# Mutating an antibody Fv against a halobacterial protein

The target is a nucleotide modification associated domain-containing protein from Halobacteria. Its binding site lies mostly on β-strands and mixes hydrophobic isoleucines with charged side chains, chiefly arginines.

Target sequence: MDDGVTELEQRSRIYQDETIARIRVLEVPSSETYPRGVKYAFHYGVRGAPNPIIRFDNHHGPDELHLETETFELNRPALTTLRNAWIAALPAAKRSDWR

Starting Fv: VH: QVQLVQSGAEVKKPGASVKVSCKAFGYTFTDYKIHWVRQAPGQGLEWVGWINPKDGTTKYAQKFQGRVTMTRDTSISTAYMELSRLRSDDTAVYYCAREDFDENIPNLQVWGQGTMVTVSS VL: DIQMTQSPSSVSASVGDRVTIACRASQDDWVLLNWYQQRPGKAPQLLIYAHDKLQSGVPSRFSGSGSGTDFTLTINSLQPEDFATYYCQQYLNYPLTFGGGTKLEIK

Predicted starting complex, target first:
Amino acid sequence: MDDGVTELEQRSRIYQDETIARIRVLEVPSSETYPRGVKYAFHYGVRGAPNPIIRFDNHHGPDELHLETETFELNRPALTTLRNAWIAALPAAKRSDWR
Amino acid sequence: QVQLVQSGAEVKKPGASVKVSCKAFGYTFTDYKIHWVRQAPGQGLEWVGWINPKDGTTKYAQKFQGRVTMTRDTSISTAYMELSRLRSDDTAVYYCAREDFDENIPNLQVWGQGTMVTVSS
Amino acid sequence: DIQMTQSPSSVSASVGDRVTIACRASQDDWVLLNWYQQRPGKAPQLLIYAHDKLQSGVPSRFSGSGSGTDFTLTINSLQPEDFATYYCQQYLNYPLTFGGGTKLEIK
Repeated sequence: MDDGVTELEQRSRIYQDETIARIRVLEVPSSETYPRGVKYAFHYGVRGAPNPIIRFDNHHGPDELHLETETFELNRPALTTLRNAWIAALPAAKRSDWR
Repeated sequence: QVQLVQSGAEVKKPGASVKVSCKAFGYTFTDYKIHWVRQAPGQGLEWVGWINPKDGTTKYAQKFQGRVTMTRDTSISTAYMELSRLRSDDTAVYYCAREDFDENIPNLQVWGQGTMVTVSS
Repeated sequence: DIQMTQSPSSVSASVGDRVTIACRASQDDWVLLNWYQQRPGKAPQLLIYAHDKLQSGVPSRFSGSGSGTDFTLTINSLQPEDFATYYCQQYLNYPLTFGGGTKLEIK
């Protein structure tokens, strides 16, 4: 009842090459960490690996791009912009699964 | 009818090895990974590892690395798990299970009947 | 390794009751969570995959929910065949790990 979390979008695909692609968008209670009440991630990486190949998220509050071991802070990107950039970064053979 | 049929119960002494078989029926054996999961008497489920029958690649839980070997024979649609240097705490039912995907979400739907391995002196 | 903590370890309930079983992951690492039912002497059977998706052929009285680290299996209006042990399992990070189980017994 008072979980405060609504799943707006969740889709995962595990590929035969042991990679995973995942979109998760949650509506969460507004807070200092999530002032707009949205928590998201767009992830692609080797299954079980500690670092992604590429990931966009706001897990810690700031909008971030993770490329392997590097992290870059983004300036309040629109979710549609993040989705399109993430799809474009996937291997070509995997992109149509997400459009 | 999709099913997995395992070899019969084994009684072993500490220090020995055991090899459990898992024969697949009703589907293309090489299209699905086979997982091995064990359950000690009165205890929960513990993942041992998987084998990809297509190319023979494996993944083992670190706890079993160095003692477990998973193999397959594609000509008879059979996966094997061999556990060496057995100890009494290896006593368990060993299950094989096929990895399925539902809308690109993996799970274990088809399980073998289990093979009891008893290790006692 | 991701630890899966189930609670309670056992529960007694009557036919017709509503039962809730909890499963908590030790870290929020995009856990893909499955629920299995195991009857005595039988192999586990998949009930729910991806924390809230009901496997084909599973009665609608079973439902799953949760996010982050906290997940729940709910059984509405218990039937005699529901008295079994239930396990959660994370299915993303190796080693794959199961909860300790929850034994559901008749009261």

Every gain, loss or tie in binding below is computed rather than measured, as is every structure. Binder residues are marked VH or VL, and unmarked residues belong to the target. Numbering runs sequentially along each chain and follows no antibody scheme.

In the starting model, VH F101 and VH P106 rest against I14, while VH N104 hydrogen-bonds to R13. VH K33 forms a salt bridge with E18, and VL Y94 hydrogen-bonds to both E18 and R47. VL W30 lies against a patch that includes R22 and R24. Each mutant is made from, and compared with, the best design so far, called the incumbent.

1. VH D102 in CDR-H3 has no stable contact with the target, and VL N93 in CDR-L3 only grazes G48. If the binder carried VH D102K and VL N93D, would its binding get stronger? No, predicted binding stays about the same, and the starting design remains the incumbent. Neither new side chain engages the target, which may explain why the charge changes matter little. Elsewhere, VL W30 trades A41 for Q10, and VH N104 loses its hydrogen bond to R13.

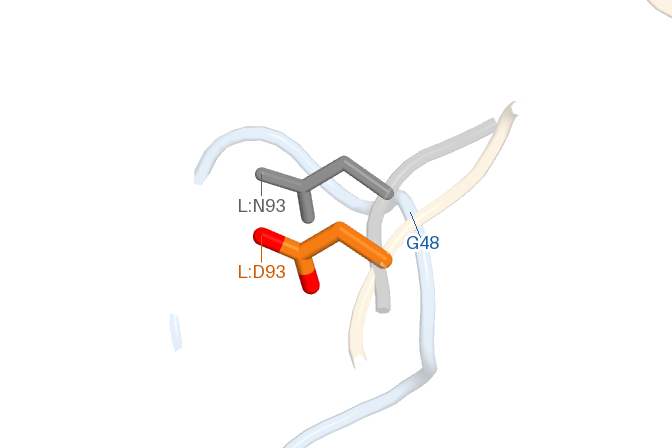
VL N93D near G48, with the old side chain in gray, the new one in orange and the target in blue. Each close-up shows one of several predicted models, with close polar atoms joined by dashes; the text goes by what most predictions agree on, which may be fewer bonds.

2. VH E99 in CDR-H3 makes no lasting contact. In CDR-L1, VL D28 brushes R24, and VL L32 brushes S12 and I14. If we introduce VH E99V, VL D28N and VL L32Y, does binding go down? Yes, it is predicted to drop, and the mutant is set aside. Its position on the target is too uncertain to reveal new contacts. The larger tyrosine might crowd the strand, but any of the three mutations could be responsible.

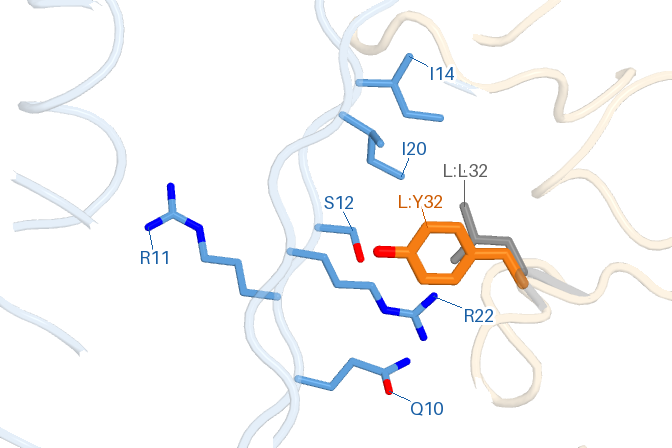
VL L32Y overlaid on the earlier design's pose, among Q10, R11, S12, I14, I20 and R22.

3. VH P106 in CDR-H3 rests on I14, and VL N93 skims G48. Does VH P106G with VL N93E help or harm binding? Neither, really, according to the prediction, so the incumbent stays. Glycine gives up the I14 contact, and the glutamate only just reaches R47. VL L92 leaves I20, VL W30 leaves A41, and VH E99 comes close to the similarly charged E18. These changes look unfavorable, so the contacts do not explain the tie.

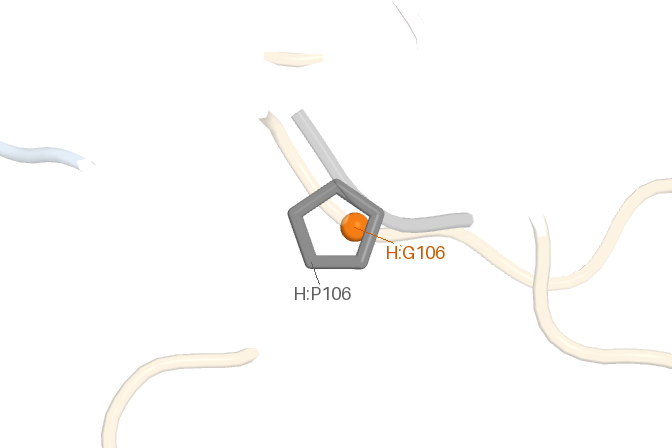
VH P106G, with the old binder overlaid on the new pose and no target residue near enough to draw.

4. VL Y94 in CDR-L3 lies against R47 and hydrogen-bonds to it and to E18. Should VL Y94F be avoided? Yes, computed binding drops, and the tyrosine stays. The mutant cannot be placed reliably on the target. Since phenylalanine lacks only the hydroxyl, that group's hydrogen bonds are the likely loss: a hydroxyl can donate to glutamate while accepting from arginine.

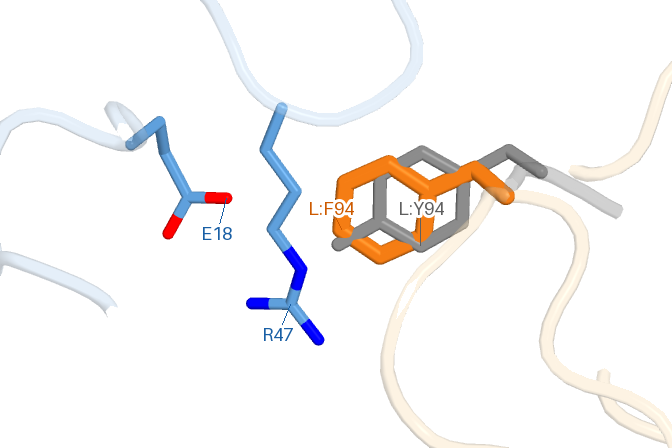
VL Y94F beside E18 and R47.

5. VH E103 in CDR-H3 has no regular partner, VL D28 grazes R24, and VL Y91 in CDR-L3 leans on R47. Is a mutant with VH E103G, VL D28K and VL Y91N a better binder than the incumbent? No, it is modelled as about equal and is not kept. The asparagine hydrogen-bonds to R47, including through backbone, while the glycine brushes S12 and the lysine finds no partner. VL W30 shifts from R24 and A41 to I20, which VL L92 releases. New polar contacts may offset lost packing.

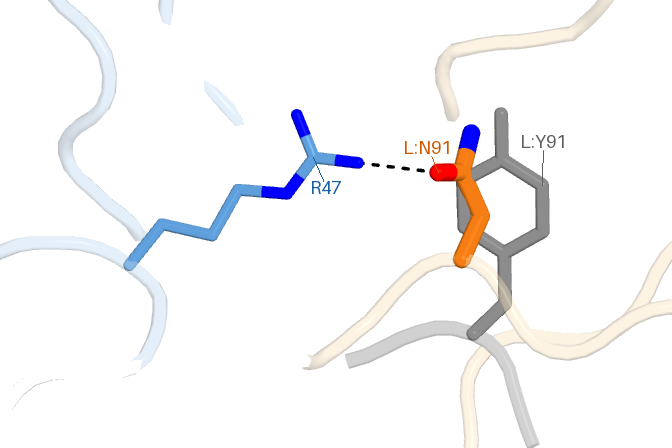
VL Y91N beside R47.

6. VH F101 in CDR-H3 sets its ring against I14. If the binder carried VH F101L, would it bind more strongly? No, it is expected to weaken instead, and the incumbent stands. No dependable bound structure emerges. Leucine is hydrophobic too, but in this version of the loop it may cover I14 less well than the broad ring does.

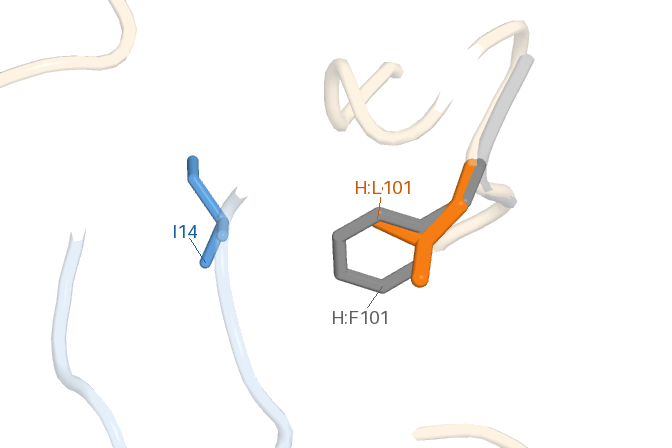
VH F101L next to I14, with the mutant overlaid on the earlier design's pose.

7. VH I105 in CDR-H3 just reaches S12, and VL L92 in CDR-L3 sits against I20. If we introduce VH I105L and VL L92V, does binding go down? No, predicted binding rises sharply, and this mutant becomes the incumbent. VH L105 lies against R13, and VL V92 makes a backbone hydrogen bond to R47. VH N104 exchanges its hydrogen bond to R13 for a backbone-to-backbone one with I14. VH E103 gains a backbone hydrogen bond to R13, and VH F101 reaches Y15. Together, these conservative mutations seem to let CDR-H3 settle along the target strand, though their shares cannot be separated.

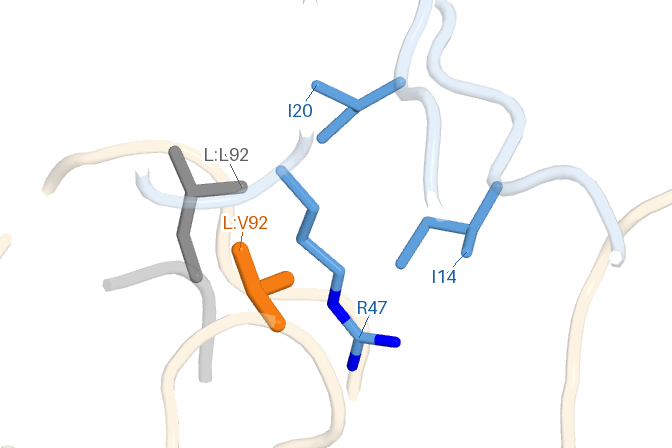
VL L92V with I14, I20 and R47.

8. VH F101 now covers I14, Y15 and Q16. Besides its backbone bond to I14, VH N104 touches R13 and Y15 and hydrogen-bonds to the target's D97. Does VH F101L with VH N104T help or harm binding? It harms predicted binding greatly, and the pair is dropped. The modelled complex is too uncertain to read. Changing two residues that hold the same stretch of target may unseat the loop.

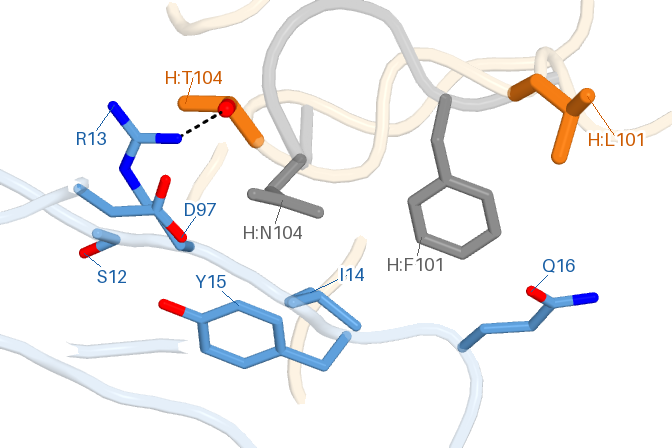
VH N104T and VH F101L with target residues S12 through Q16 and D97.

9. VH T57 in CDR-H2 has no consistent contact, whereas VH N104 meets R13, I14, Y15 and D97. Should VH T57E with VH N104T be avoided? Yes, computed binding falls, so neither is kept. Threonine preserves the I14 backbone bond and hydrogen-bonds to R13, but misses Y15 and D97. VH L105 also leaves R13, and a salt bridge between VL D29 and R22 disappears. A β-branched residue may suit this loop poorly, although the added glutamate could also contribute.

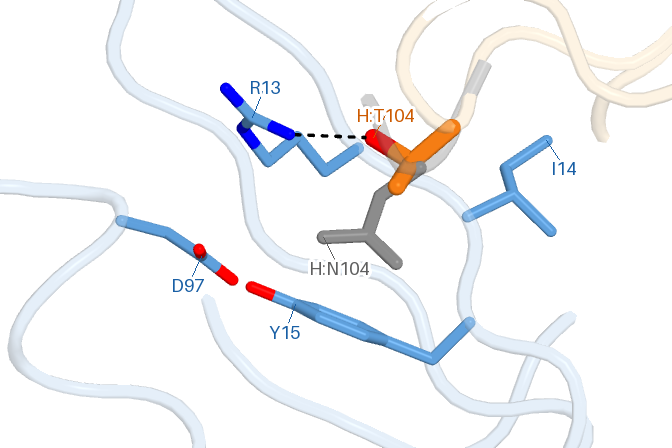
VH N104T with R13, I14, Y15 and D97.

10. Within CDR-H3, VH F101 spans I14 to Q16, VH N104 contacts R13 to Y15 and D97, and VH N107 has no stable partner. Is a mutant with VH F101L, VH N104G and VH N107R a better binder than the incumbent? Yes, it is predicted to bind better, and all three mutations carry forward. Leucine touches I14 and Q16, glycine keeps only the backbone bond to I14, and arginine makes no steady contact. Links from VH K33 to Q16, VH L105 to R13 and VL D29 to R22 are lost, so the contacts do not explain the gain. Glycine's flexibility may ease pairing with the strand and accommodate a leucine that fared badly before, but no mutant isolates that effect.

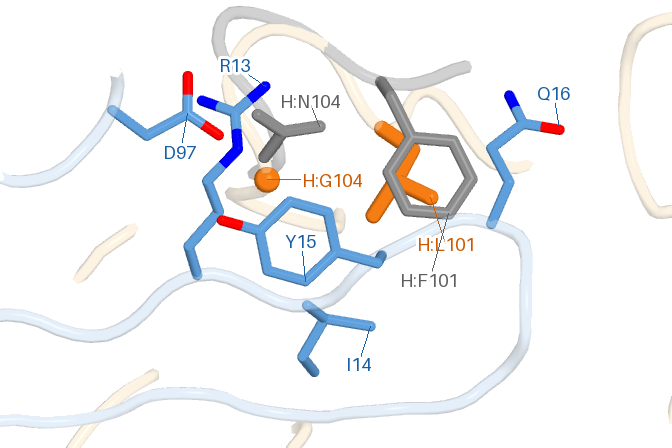
VH N104G and VH F101L with target residues R13 through Q16 and D97.

11. VH T57 still has no settled contact, and VH G104 holds I14 backbone to backbone. If the binder carried VH T57E and VH G104T, would its binding get stronger? No, it weakens in the prediction, and the incumbent remains. Threonine keeps the backbone bond, touches R13 and Y15, and hydrogen-bonds to R13, yet VL D28 loses a salt bridge with R24. The added contacts may come at the cost of loop strain. As in mutant 9, VH T57E prevents a clean attribution.

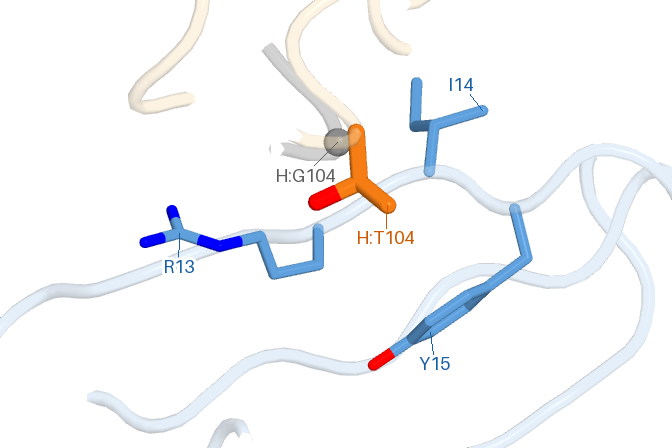
VH G104T with R13, I14 and Y15.

12. VH G104 pairs with the I14 backbone, while VL D28 forms its salt bridge with R24. If we introduce VH G104W and VL D28Q, does binding go down? Yes, modelled binding drops steeply, and the mutant is discarded. Tryptophan lies against R13 and retains the I14 bond, but the neutral glutamine loses R24. VH E103 loses its bond to R13 and VL L32 leaves S12, although VL W30 gains H43. Bulk beside the strand and the missing charge pair are both plausible causes.

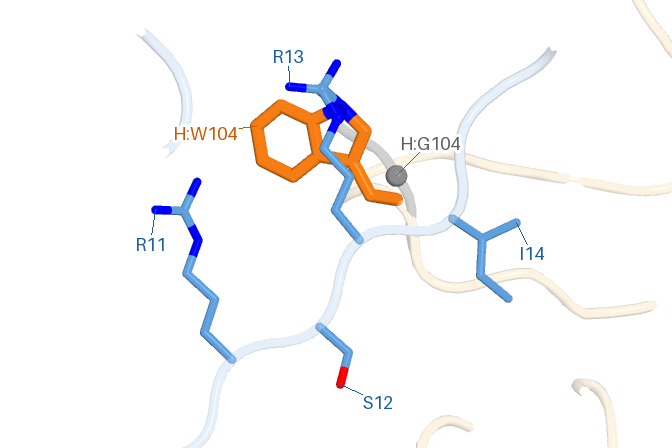
VH G104W with R11, S12, R13 and I14.

13. VL L32 rests on S12 and I14, and VL Y94 bridges E18 and R47. Does VL L32F with VL Y94F help or harm binding? It is predicted to harm it, so both original residues stay. VL F32 touches the same residues as the leucine, while VL F94 keeps its packing against R47 but loses both hydrogen bonds. E18 now lies against VH K33 and close to the like-charged VH E99. Given mutant 4, the missing hydroxyl is the likelier cause.

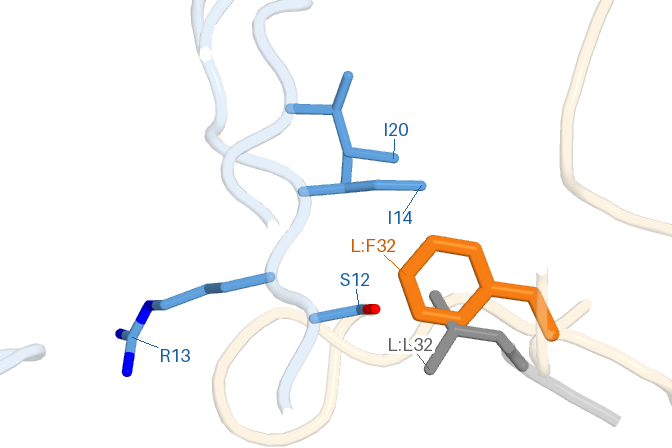
VL L32F with S12, R13, I14 and I20.

14. VH G104 contacts only the backbone of I14, and VL H51 in CDR-L2 has no lasting contact. Should VH G104P with VL H51N be avoided? Yes, expected binding declines, and the incumbent holds. Proline touches R13 and Y15 and keeps the I14 bond, presumably through its carbonyl. The asparagine finds no partner, and VH L101 loses I14. A rigid proline may bend the loop away from that packing, though the VL mutation cannot be ruled out.

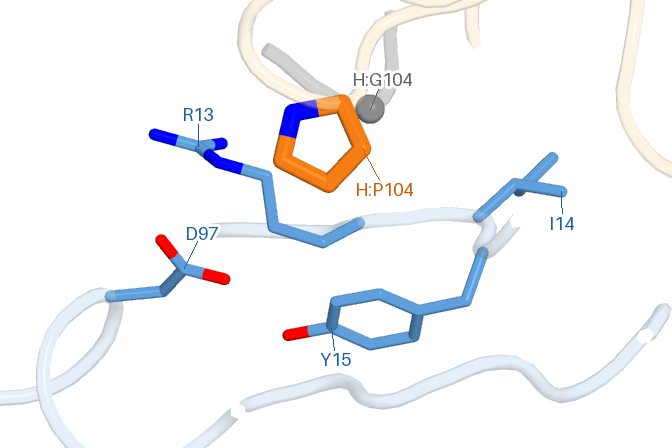
VH G104P with R13, I14, Y15 and D97.

15. VH D55 in CDR-H2 makes no persistent contact with the target. Is the VH D55S mutant a better binder than the incumbent? No, it is computed to bind worse, and the aspartate stays. Serine makes no steady contact either, so the contacts offer no explanation. An effect on loop shape, or on long-range attraction to the site's arginines, is possible.

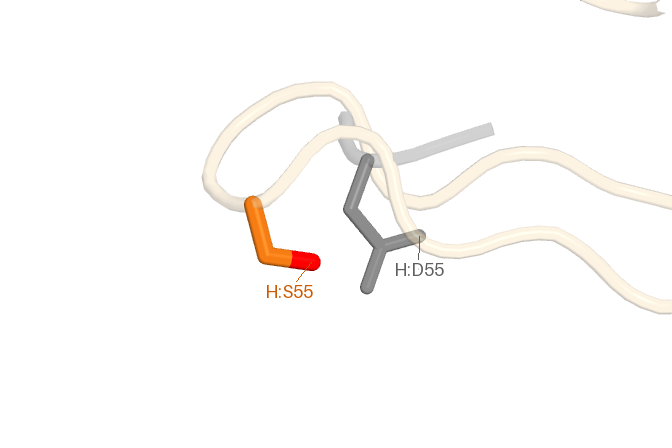
VH D55S, with no target residue near enough to draw.

16. VL V31 in CDR-L1 has no stable contact of its own but sits next to VL W30. If the binder carried VL V31G, would its binding get stronger? Yes, it is predicted to strengthen, and the mutant becomes the incumbent. Glycine itself only grazes Q10. However, VL W30 gains backbone hydrogen bonds to Q10 and S12, and VL D28 adds a salt bridge with R22. Removing a β-branched side chain probably frees the loop to fit its neighbors more closely to the target.

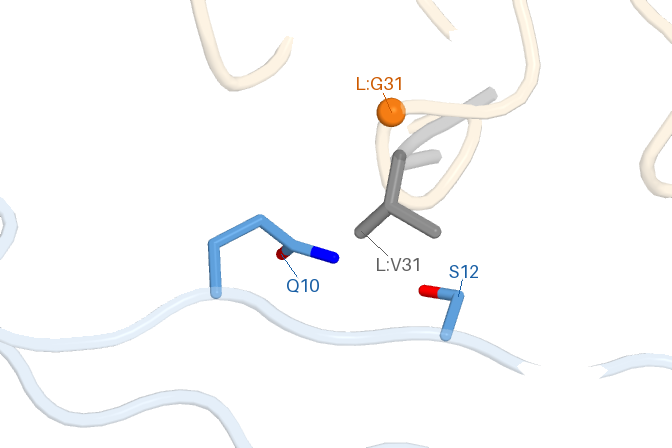
VL V31G beside Q10 and S12.

The best design overall is mutant 16, which carries VH F101L, VH N104G, VH I105L, VH N107R, VL V31G and VL L92V. It is predicted to bind far better than the starting Fv, and its interface is modelled with confidence.

Final Fv: VH: QVQLVQSGAEVKKPGASVKVSCKAFGYTFTDYKIHWVRQAPGQGLEWVGWINPKDGTTKYAQKFQGRVTMTRDTSISTAYMELSRLRSDDTAVYYCAREDLDEGLPRLQVWGQGTMVTVSS VL: DIQMTQSPSSVSASVGDRVTIACRASQDDWGLLNWYQQRPGKAPQLLIYAHDKLQSGVPSRFSGSGSGTDFTLTINSLQPEDFATYYCQQYVNYPLTFGGGTKLEIK

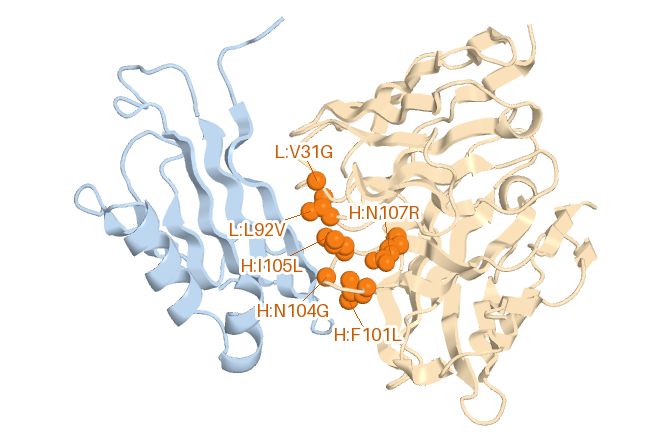
The whole final complex, with the target in pale blue, the binder in pale orange and the side chains that differ from the start as orange spheres.

Against this target, the predictions favor loops that lie close enough for backbone hydrogen bonds. VH E103 and VH G104 bond to R13 and I14, VL W30 to Q10 and S12, and VL Y91 and VL V92 to R47. Glycine is favored at VL 31 and, together with its accompanying mutations, at VH 104. Leucine at VH 105 and valine at VL 92 are favored as a pair.

Around I14, the best model places hydrophobic side chains at VH 101, VH 106 and VL 32, while the large ring of VL W30 covers I20, R22 and H43. Charged target residues get complementary partners: lysine at VH 33 for E18, aspartate at VL 28 for R22 and R24, and a tyrosine hydroxyl at VL 94 for E18 and R47. VH K33 and VL W30 are never mutated, so their roles rest on modelled contacts alone.

The predictions argue against VL Y94F, VH D55S, and VH F101L on its own in the starting loop. They also disfavor every mutant with a branched, bulky or rigid replacement at VH 104, although each of those carries a second mutation.